# Shaping an antibody against translation initiation factor 1A

A glutamate on a beta strand of the target, translation initiation factor 1A, sits at the heart of this site, where the starting antibody's CDR-H2 loop meets both its side chain and its backbone. All structures and binding effects here are computed estimates that only experiments could confirm.

Target sequence: MEIEEIRIRYPEKDEVIGIVEEKLGGAHFRVACTDGKVRLCRIPGAKKRDLWIDLDMVVLVKPWELQPDERGDIVMKYNEQQVRELKRKKLLD

Starting antibody Fv: VH: EVQLLESGGRLVQPGGSLTLSCAASGFTVSKHRMSWLRQAPGKGLEWVSGIYRTRNAPYYAASVKGRFTISRDNSKNTLYLQMNSLTADDTAVYYCAKGSSSDDVSDHFRYWGQGTLVTVSS VL: DIQMTQSPSTLSASVGDRVNITCRASQSVEDFLAWYQQKPGKAPKFLMYKGSTLQTGVPSRFSGSGSGTEFTLTISSLQPDDFATYYCQHSFGTKSTFGQGTKVEIK

The two are predicted to dock like this:
């Protein structure tokens, strides 16, 4: 039997869940976030090699301090199991 | 071949309501971000409302928020704009528009319909 | 919201002239800027995006430059088909905003 629970990083106060709406090239993405805002996001340079993002993926976004309603960084992506758990907890519809 | 055809524009009285339609062909409306824009006679272009594909999430310009509702019917491949509480400032040619996903920049309005005229006057 | 201001509002020119139209944003839009051409009674025609990348089929006499807060549309040698109104538009963030337009008319 396996008792290992789904490990999931939940959004902190300055983070929001989103779904990749569009690929814009150059590691830029338009992300439709659960707070009703759509942000122009990028993968930070340090994560560019390790974080591959495509359409419809569920991602964790950290809005920028400047222009937080318009811009953000993609912090991580969620796998299918994690997405199911986010939906179960009503953090994603 | 992408085509957009607006319809439903007509003369209405102030305070009235009207629904515009945009019939789309050559692509599936639900798979793309869609928008309504308008242009008052002799004036510039104004973005009015959009709807994103992933969350079916509508968003609006401040000038129409609370009065207009964007929606789509995927079975008819048609975009709608329900307009309520109309005023003379809403008089314009209304366009539906689609960006291009083929250019790596789908945040611009590459495809436009021919427009439908809405006149709000007593 | 980000405001877009075009200059000049109206420009009189002759066939063969070099024409420059400027678009200024109230805050940086990076390179998320498009240009459109519109003739009376017609829907706008998409010309270029990313400030300088021409849409397929747009004549090479059209060029764009700039980034951040200032952008320029240049027509190197004005042709009769180019008398029209030109609009810039940003797509930075959630909302899109157009400039007020620049009408290019025959002198």
């Amino acid at each position: 039997m396996e008792i290992e629970e789904i490990r999931i990083r939940y959004p902190e106060k300055d983070e929001v869940i989103g779904i990749v709406e569009e690929k814009l090239g150059g590691a830029h993405f338009r992300v439709a976030c659960t707070d009703g805002k759509v942000r122009l996001c990028r993968i930070p340079g340090a994560k560019k090699r390790d974080l591959w993002i495509d359409l419809d993926m569920v991602v964790l976004v950290k809005p920028w301090e400047l222009q937080p309603d318009e811009r953000g960084d993609i912090v991580m992506k969620y796998n299918e199991q994690q997405v199911r758990e986010l939906k179960r907890k009503k953090l994603l519809d | 071949e992408v085509q957009l055809l607006e319809s439903g524009g007509r003369l209405v009285q102030p305070g009235g309501s009207l629904t515009l339609s945009c019939a789309a062909s050559g692509f599936t409306v639900s798979k793309h971000r869609m928008s309504w824009l308008r242009q008052a006679p002799g004036k510039g272009l104004e973005w009015v409302s959009g709807i994103y594909r992933t969350r079916n999430a509508p968003y609006y310009a401040a000038s129409v928020k609370g009065r207009f509702t964007i929606s789509r019917d995927n079975s008819k491949n048609t975009l709608y704009l329900q307009m309520n509480s109309l005023t003379a400032d809403d008089t314009a040619v209304y366009y539906c528009a689609k960006g291009s996903s083929s250019d790596d920049v789908s945040d611009h309005f590459r495809y436009w319909g021919q427009g439908t005229l809405v006149t709000v006057s007593s | 919201d980000i405001q877009m201001t075009q200059s000049p509002s109206t420009l009189s020119a002759s066939v063969g002239d070099r024409v420059n139209i400027t678009c200024r944003a109230s805050q940086s839009v990076e390179d998320f800027l498009a240009w459109y051409q519109q003739k009376p009674g017609k829907a706008p025609k998409f010309l270029m995006y990313k400030g300088s990348t021409l849409q397929t089929g747009v004549p090479s006499r059209f060029s764009g430059s700039g980034s951040g807060t200032e952008f320029t549309l240049t027509i190197s040698s004005l042709q009769p088909d180019d008398f029209a109104t030109y609009y810039c538009q940003h797509s930075f963030g959630t909302k899109s905003t157009f400039g007020q337009g620049t009408k290019v008319e025959i002198k």

That glutamate is Glu21. Antibody residues are marked HC (heavy chain) or LC (light chain), unmarked residues belong to the target, and numbering is sequential along each chain. Each trial is compared with the parent sequence, the best design so far.

## The Glu21 strand and nearby Arg30

Q: HC Thr54 rests against Ile19 and Glu21, hydrogen-bonding to the latter. What does valine in its place do?

A: Predicted binding is improved, and the mutation is kept. Valine loses the side-chain hydrogen bond, retains the backbone one and reaches Ala32, which HC Arg55 releases. The Ile19 and Ala32 patch probably prefers a nonpolar neighbor.

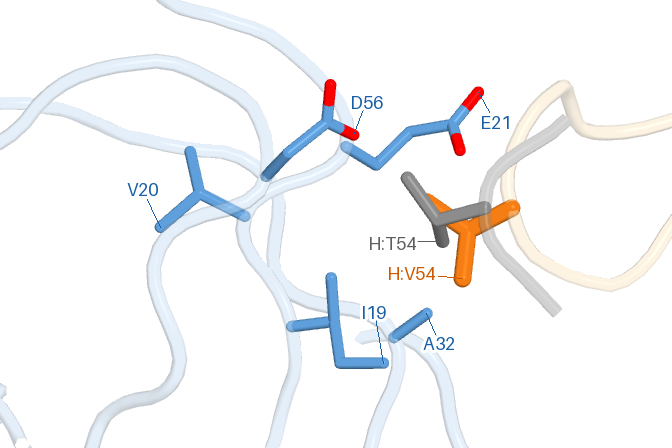
Valine (orange) in place of HC Thr54 (gray), with target Ile19, Glu21 and Ala32 (blue). Dashes in these pictures mark polar contacts in a single prediction; the description keeps to bonds found in a majority of the models.

Q: What about asparagine in place of HC Asp107, which lies against Leu24, and isoleucine in place of LC Thr94, which touches Val38?

A: The pair is predicted to weaken binding. Isoleucine still touches Val38, while asparagine only grazes Glu22, Leu24 and Arg30. Losing negative charge near Arg30 may be the cost, though neither mutation is isolated.

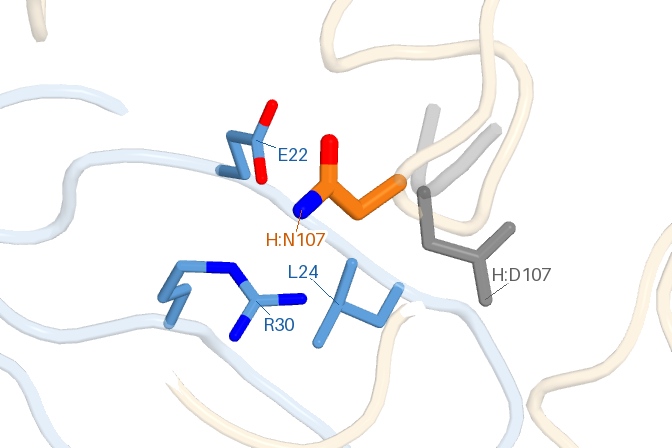
Asparagine in place of HC Asp107, with Glu22, Leu24 and Arg30.

Q: HC Arg33 salt-bridges Glu22, HC Asp104 brushes Lys23, and the LC Ser91 backbone hydrogen-bonds to Arg30. How do lysine, isoleucine and aspartate fare in their respective places?

A: This is a far poorer predicted binder. It cannot be placed reliably on the target, so contacts do not reveal which mutation is responsible.

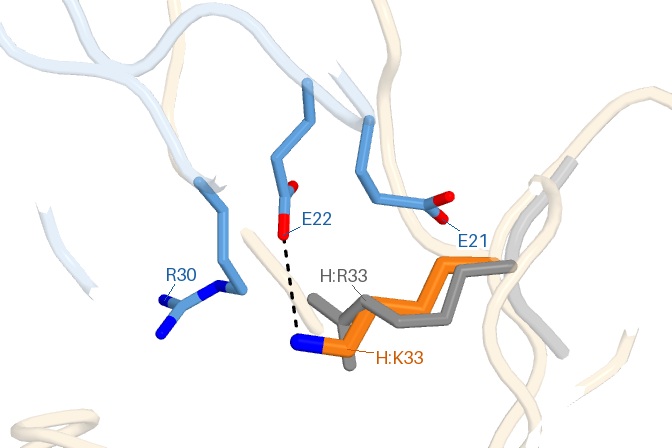
Lysine in place of HC Arg33, with Glu21, Glu22 and Arg30.

Q: HC Arg53 hydrogen-bonds to the backbone of Val20 and Glu21 and salt-bridges Asp56. What follows from asparagine there, with phenylalanine in place of HC Val54, asparagine in place of HC Ser106 (near Lys23) and tyrosine in place of LC Gly93 (backbone bonded to Arg30)?

A: Predicted binding is greatly reduced, with no dependable arrangement of the complex. Asparagine may be too short to reach Asp56, and the new rings may crowd the interface.

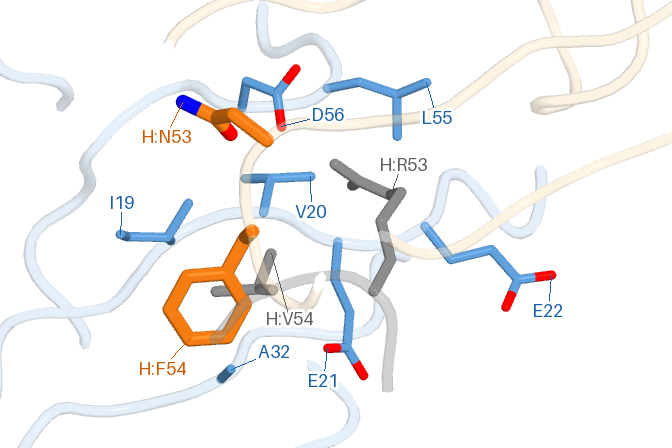
Phenylalanine and asparagine in place of HC Val54 and HC Arg53, with Ile19, Glu21 and Asp56.

Q: What does isoleucine in place of that same HC Arg53 do alone?

A: It is predicted to be very harmful, leaving the antibody's position uncertain. The likely reason is that a nonpolar side chain can neither hydrogen-bond to the strand nor pair with Asp56.

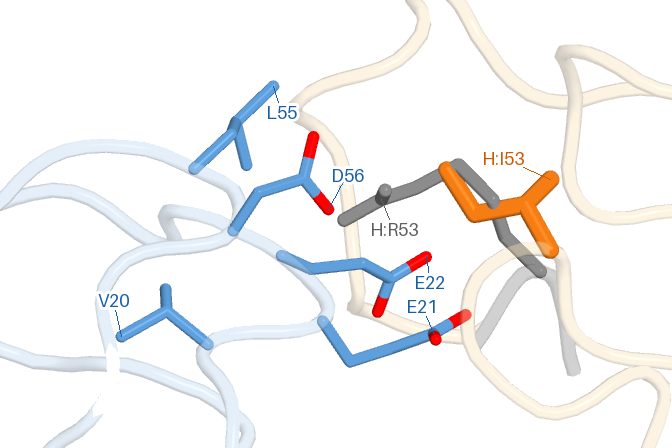
Isoleucine in place of HC Arg53, overlaid on the parent pose, with Val20, Glu21 and Asp56.

## Around Val38 and Leu40

Q: HC Tyr52 lies against Glu21 and Val38, HC Arg55 skims Ile19 and Ala32, and LC Phe32 meets Leu24, His28 and Leu40. What if they become phenylalanine, tyrosine and isoleucine respectively, with tryptophan in place of HC Arg53?

A: The variant is predicted to bind much more weakly, and its contacts are unresolved. Losing HC Arg53 could be explanation enough.

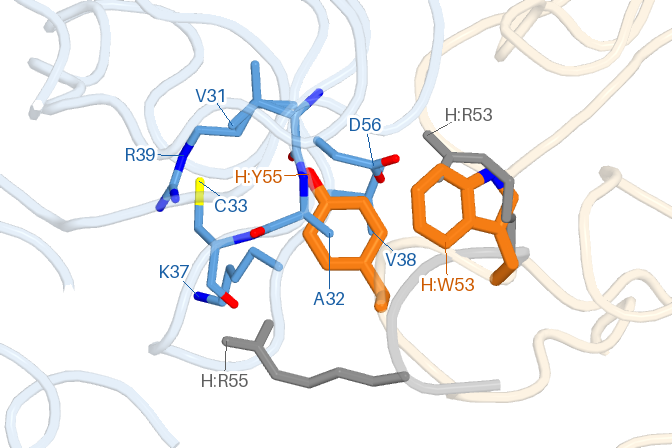
Tyrosine and tryptophan in place of HC Arg55 and HC Arg53, overlaid on the parent pose, with Ala32, Val38 and Asp56.

Q: LC Phe92 touches Leu40 and Arg71. What about tyrosine in place of both it and LC Phe32, glycine in place of HC Arg53 and alanine in place of HC Ser106?

A: Predicted binding is reduced, and no trustworthy fit emerges. Glycine removes the arginine's side-chain bonds, which probably masks whatever the tyrosines do.

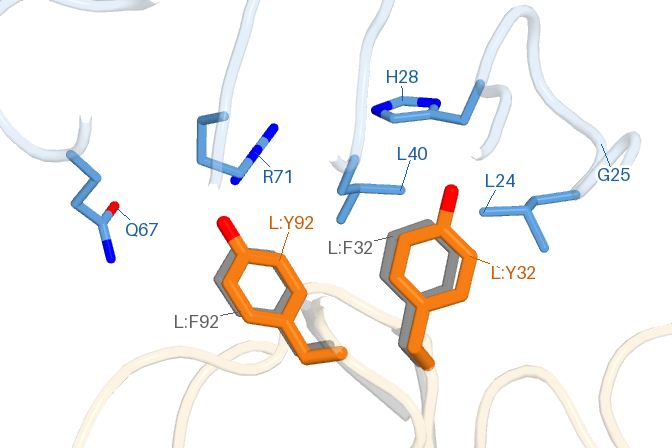
Tyrosines in place of LC Phe32 and LC Phe92, overlaid on the parent pose, with His28, Leu40 and Arg71.

Q: At the contacts with Asp56, Leu40 and Arg30, what comes of histidine in place of HC Arg53, aspartate in place of LC Phe92 and tryptophan in place of LC Gly93?

A: They are predicted to weaken binding sharply, with no clear docking position. Histidine, shorter and mostly neutral, seems a poor substitute for arginine, though the LC mutations may also contribute.

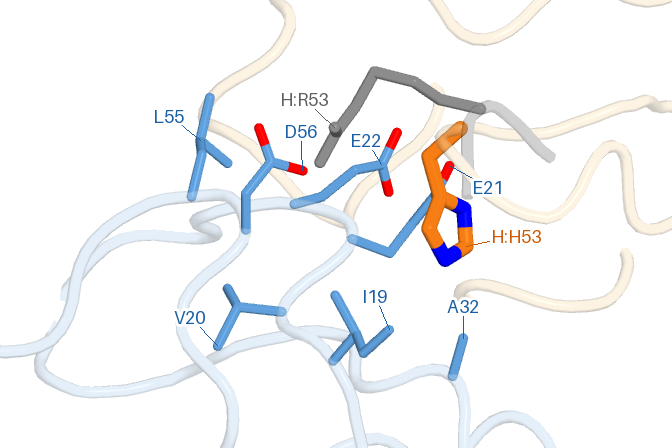
Histidine in place of HC Arg53, overlaid on the parent pose, with Val20, Glu21 and Asp56.

Q: Where CDR-L3 meets Arg30, Leu40 and Arg71, what do methionine in place of LC Ser91 and leucine in place of LC Phe92 do?

A: They are predicted to be harmless, but bring no clear gain and are not kept. Methionine preserves the backbone bond to Arg30, leucine holds Leu40 but not Arg71, and HC Asp107 leaves Leu24. An aromatic ring appears optional here.

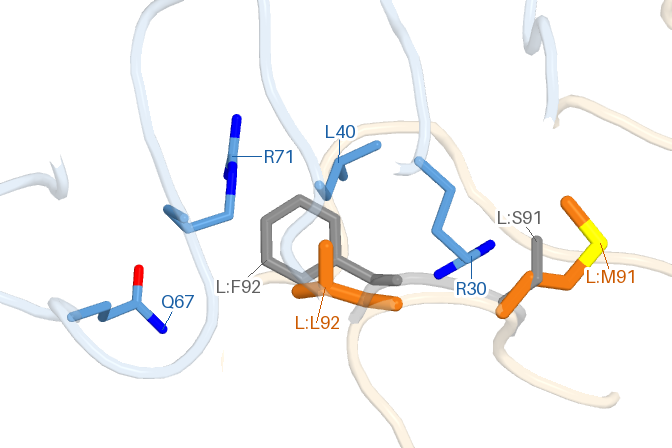
Leucine and methionine in place of LC Phe92 and LC Ser91, with Arg30, Leu40 and Arg71.

Q: Among the partners of Glu21, Glu22 and Val38, what about glutamine in place of HC Arg33, serines in place of HC Tyr52 and HC Arg53, and leucine in place of LC Thr94?

A: The result is a much poorer predicted binder whose placement is unreliable. Small serines probably give up both the ring's packing and the reach of HC Arg53.

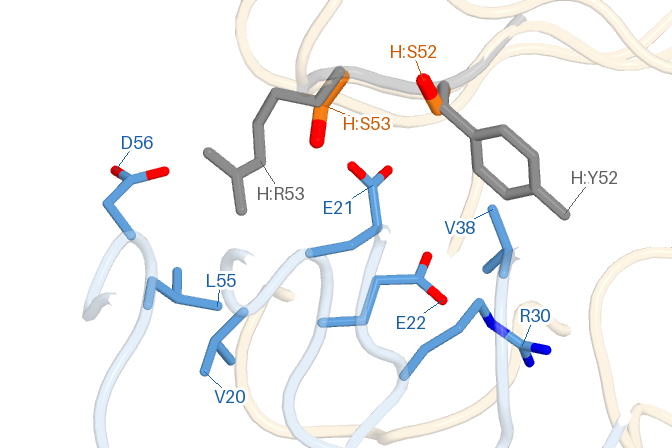
Serines in place of HC Arg53 and HC Tyr52, overlaid on the parent pose, with Glu21, Val38 and Asp56.

## The CDR-H2 and CDR-H3 loops

Q: HC Arg55 only skims the target, HC Ala57 has no lasting contact, and HC Asp107 touches Leu24. What happens with phenylalanine in place of the first two and glutamate in place of the third?

A: This variant is predicted to bind more tightly and becomes the parent sequence. HC Phe55 covers Ile19 and Ala32, HC Phe57 lies on Gly36 and Val38, and the glutamate grazes Glu22, Leu24 and Arg30. Extra buried nonpolar surface is a plausible cause, though no mutation is tested alone.

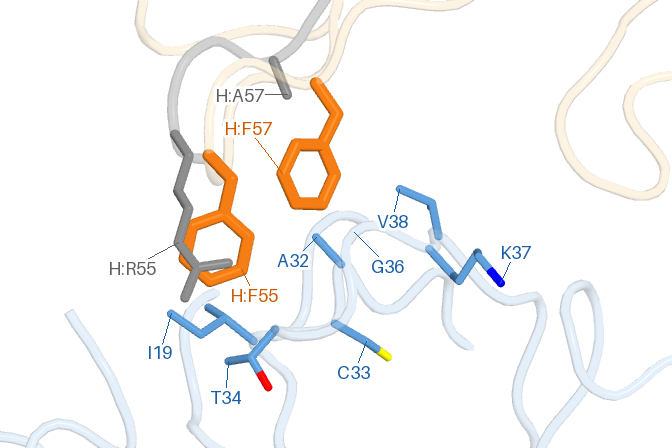
Phenylalanines in place of HC Arg55 and HC Ala57, with Ile19, Ala32, Gly36 and Val38.

Q: HC Tyr52 now touches Glu21, Arg30 and Val38. What about phenylalanine there, aspartate in place of HC Ser100 (no stable contact), glycine in place of HC Ser106 (brushing Glu22 and Lys23) and leucine in place of LC Phe92 (on Leu40 and Arg71)?

A: The set is predicted to be helpful and carries forward. Phenylalanine keeps tyrosine's contacts, suggesting the hydroxyl is dispensable. Leucine loses Arg71, adds a backbone hydrogen bond to Arg30 and holds Leu40, which LC Phe32 releases. The CDR-H3 mutations stay peripheral, and individual contributions are unknown.

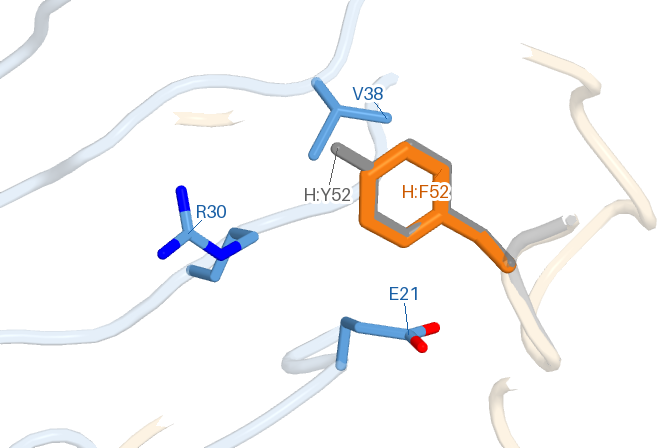
Phenylalanine in place of HC Tyr52, with Glu21, Arg30 and Val38.

Q: How do tyrosines fare in place of HC Arg53 and HC Val54, both on Glu21, and HC Glu107, which brushes Glu22 and Leu24?

A: Predicted binding is severely reduced, and the modelled complex is uncertain. Losing the arginine's bonds is again the likely cause, perhaps compounded by crowding.

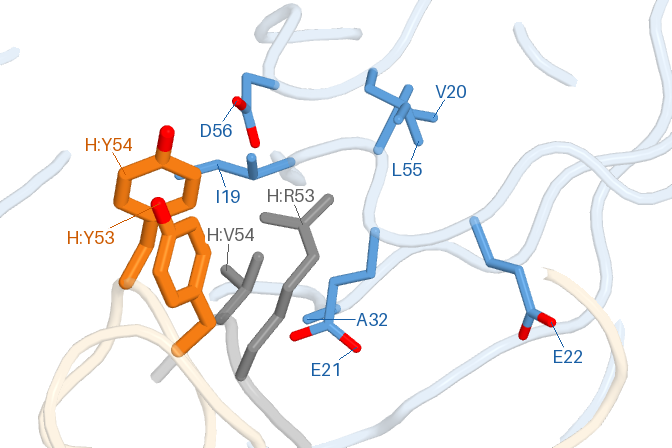
Tyrosines in place of HC Val54 and HC Arg53, with Ile19, Glu21 and Asp56.

## Around Glu22 and Lys23

Q: What do glycine in place of HC Asn56, which lacks a steady partner, and serine in place of HC Val105, which grazes Lys23, do?

A: They are predicted to strengthen binding and join the parent sequence. Their contacts are unchanged and do not explain the gain, although glycine might ease the loop's turn.

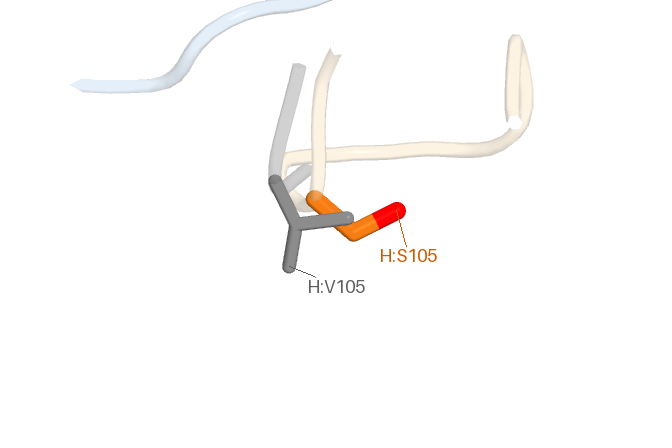
Serine in place of HC Val105, with no target residue close enough to show.

Q: HC Val54 rests on Ile19 and Ala32, while HC Glu107 now salt-bridges Arg30 near the like-charged Glu22. What if threonine and aspartate return in their places?

A: The reversal is predicted to be harmful and is dropped. Threonine regains its hydrogen bond to Glu21, but aspartate loses the salt bridge. Shorter reach and a more polar group beside Ile19 may both count against it.

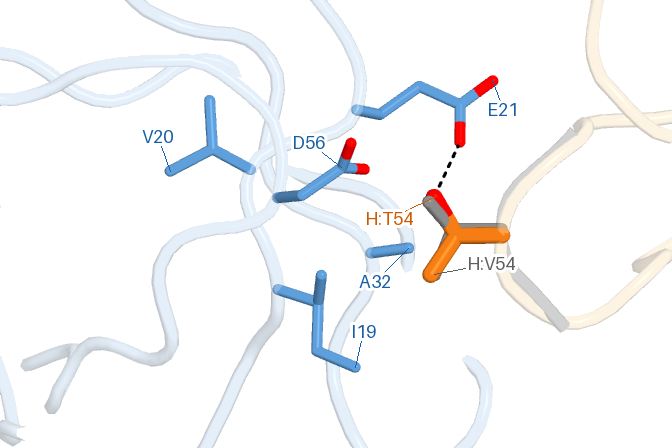
Threonine in place of HC Val54, with Ile19, Glu21 and Ala32.

Q: In CDR-H1, HC Arg33 pairs with Glu22 but sits near the positive Arg30. What about tyrosine there, with serine in place of HC Gly99, which has no stable contact?

A: Predicted binding is improved, and both mutations are kept. Tyrosine merely brushes Glu21, and serine finds no steady partner. Elsewhere, HC Tyr59 settles on Val38 and hydrogen-bonds to its backbone, while HC His108 hydrogen-bonds to Glu22. These contacts and reduced repulsion may outweigh the lost salt bridge.

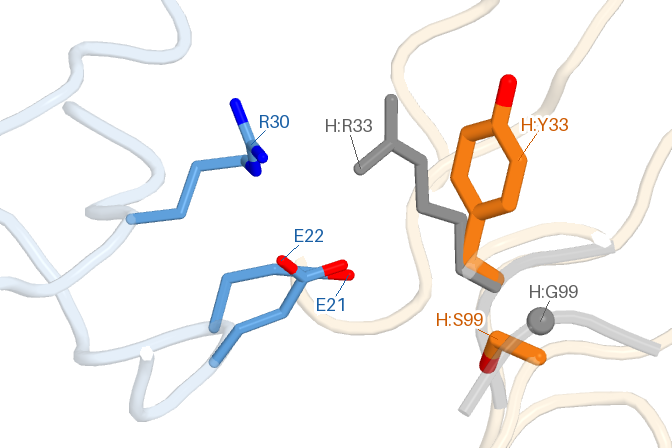
Tyrosine and serine in place of HC Arg33 and HC Gly99, with Glu21, Glu22 and Arg30.

## The whole interface

That variant is the best overall, a far better predicted binder than the start, with a confidently modelled interface.

Final sequence: VH: EVQLLESGGRLVQPGGSLTLSCAASGFTVSKHYMSWLRQAPGKGLEWVSGIFRVFGFPYYAASVKGRFTISRDNSKNTLYLQMNSLTADDTAVYYCAKSDSSDDSGEHFRYWGQGTLVTVSS VL: DIQMTQSPSTLSASVGDRVNITCRASQSVEDFLAWYQQKPGKAPKFLMYKGSTLQTGVPSRFSGSGSGTEFTLTISSLQPDDFATYYCQHSLGTKSTFGQGTKVEIK

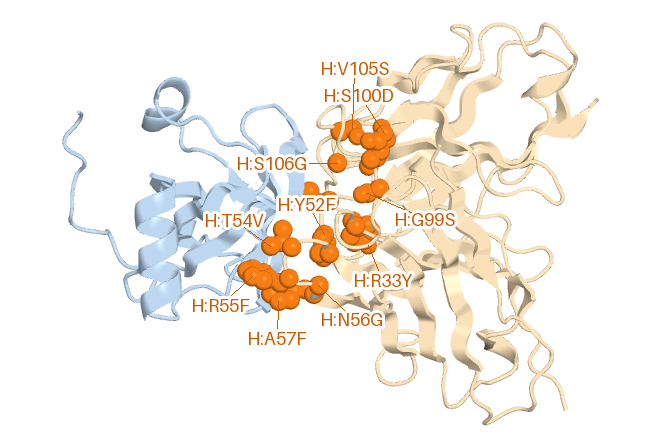
The final complex, with the target pale blue, the antibody pale orange and side chains that differ from the start as orange spheres.

Above all, the predictions favor keeping HC Arg53, whose long, positive side chain links Asp56 with the backbone of Val20 and Glu21. Around it they favor nonpolar side chains: HC Val54 and HC Phe55 over Ile19 and Ala32, and HC Phe52 and HC Phe57 around Val38, joined by the ring of HC Tyr59.

LC Ser91, LC Leu92 and LC Gly93 hold Arg30 through their backbones, which may explain why the first two positions tolerate change, while LC Phe32 covers Leu24 and Leu40 in the final model. Acidic side chains suit the rim, where HC Asp104 pairs with Lys23 and LC Glu30 with Arg71.

Less certainly, because the evidence comes from combined mutations, the predictions favor glutamate at HC 107 and uncharged tyrosine at HC 33, and disfavor bulky rings at HC 54 and LC 93. The clearest thing to avoid is replacing HC Arg53, since every variant without it is predicted to bind more weakly.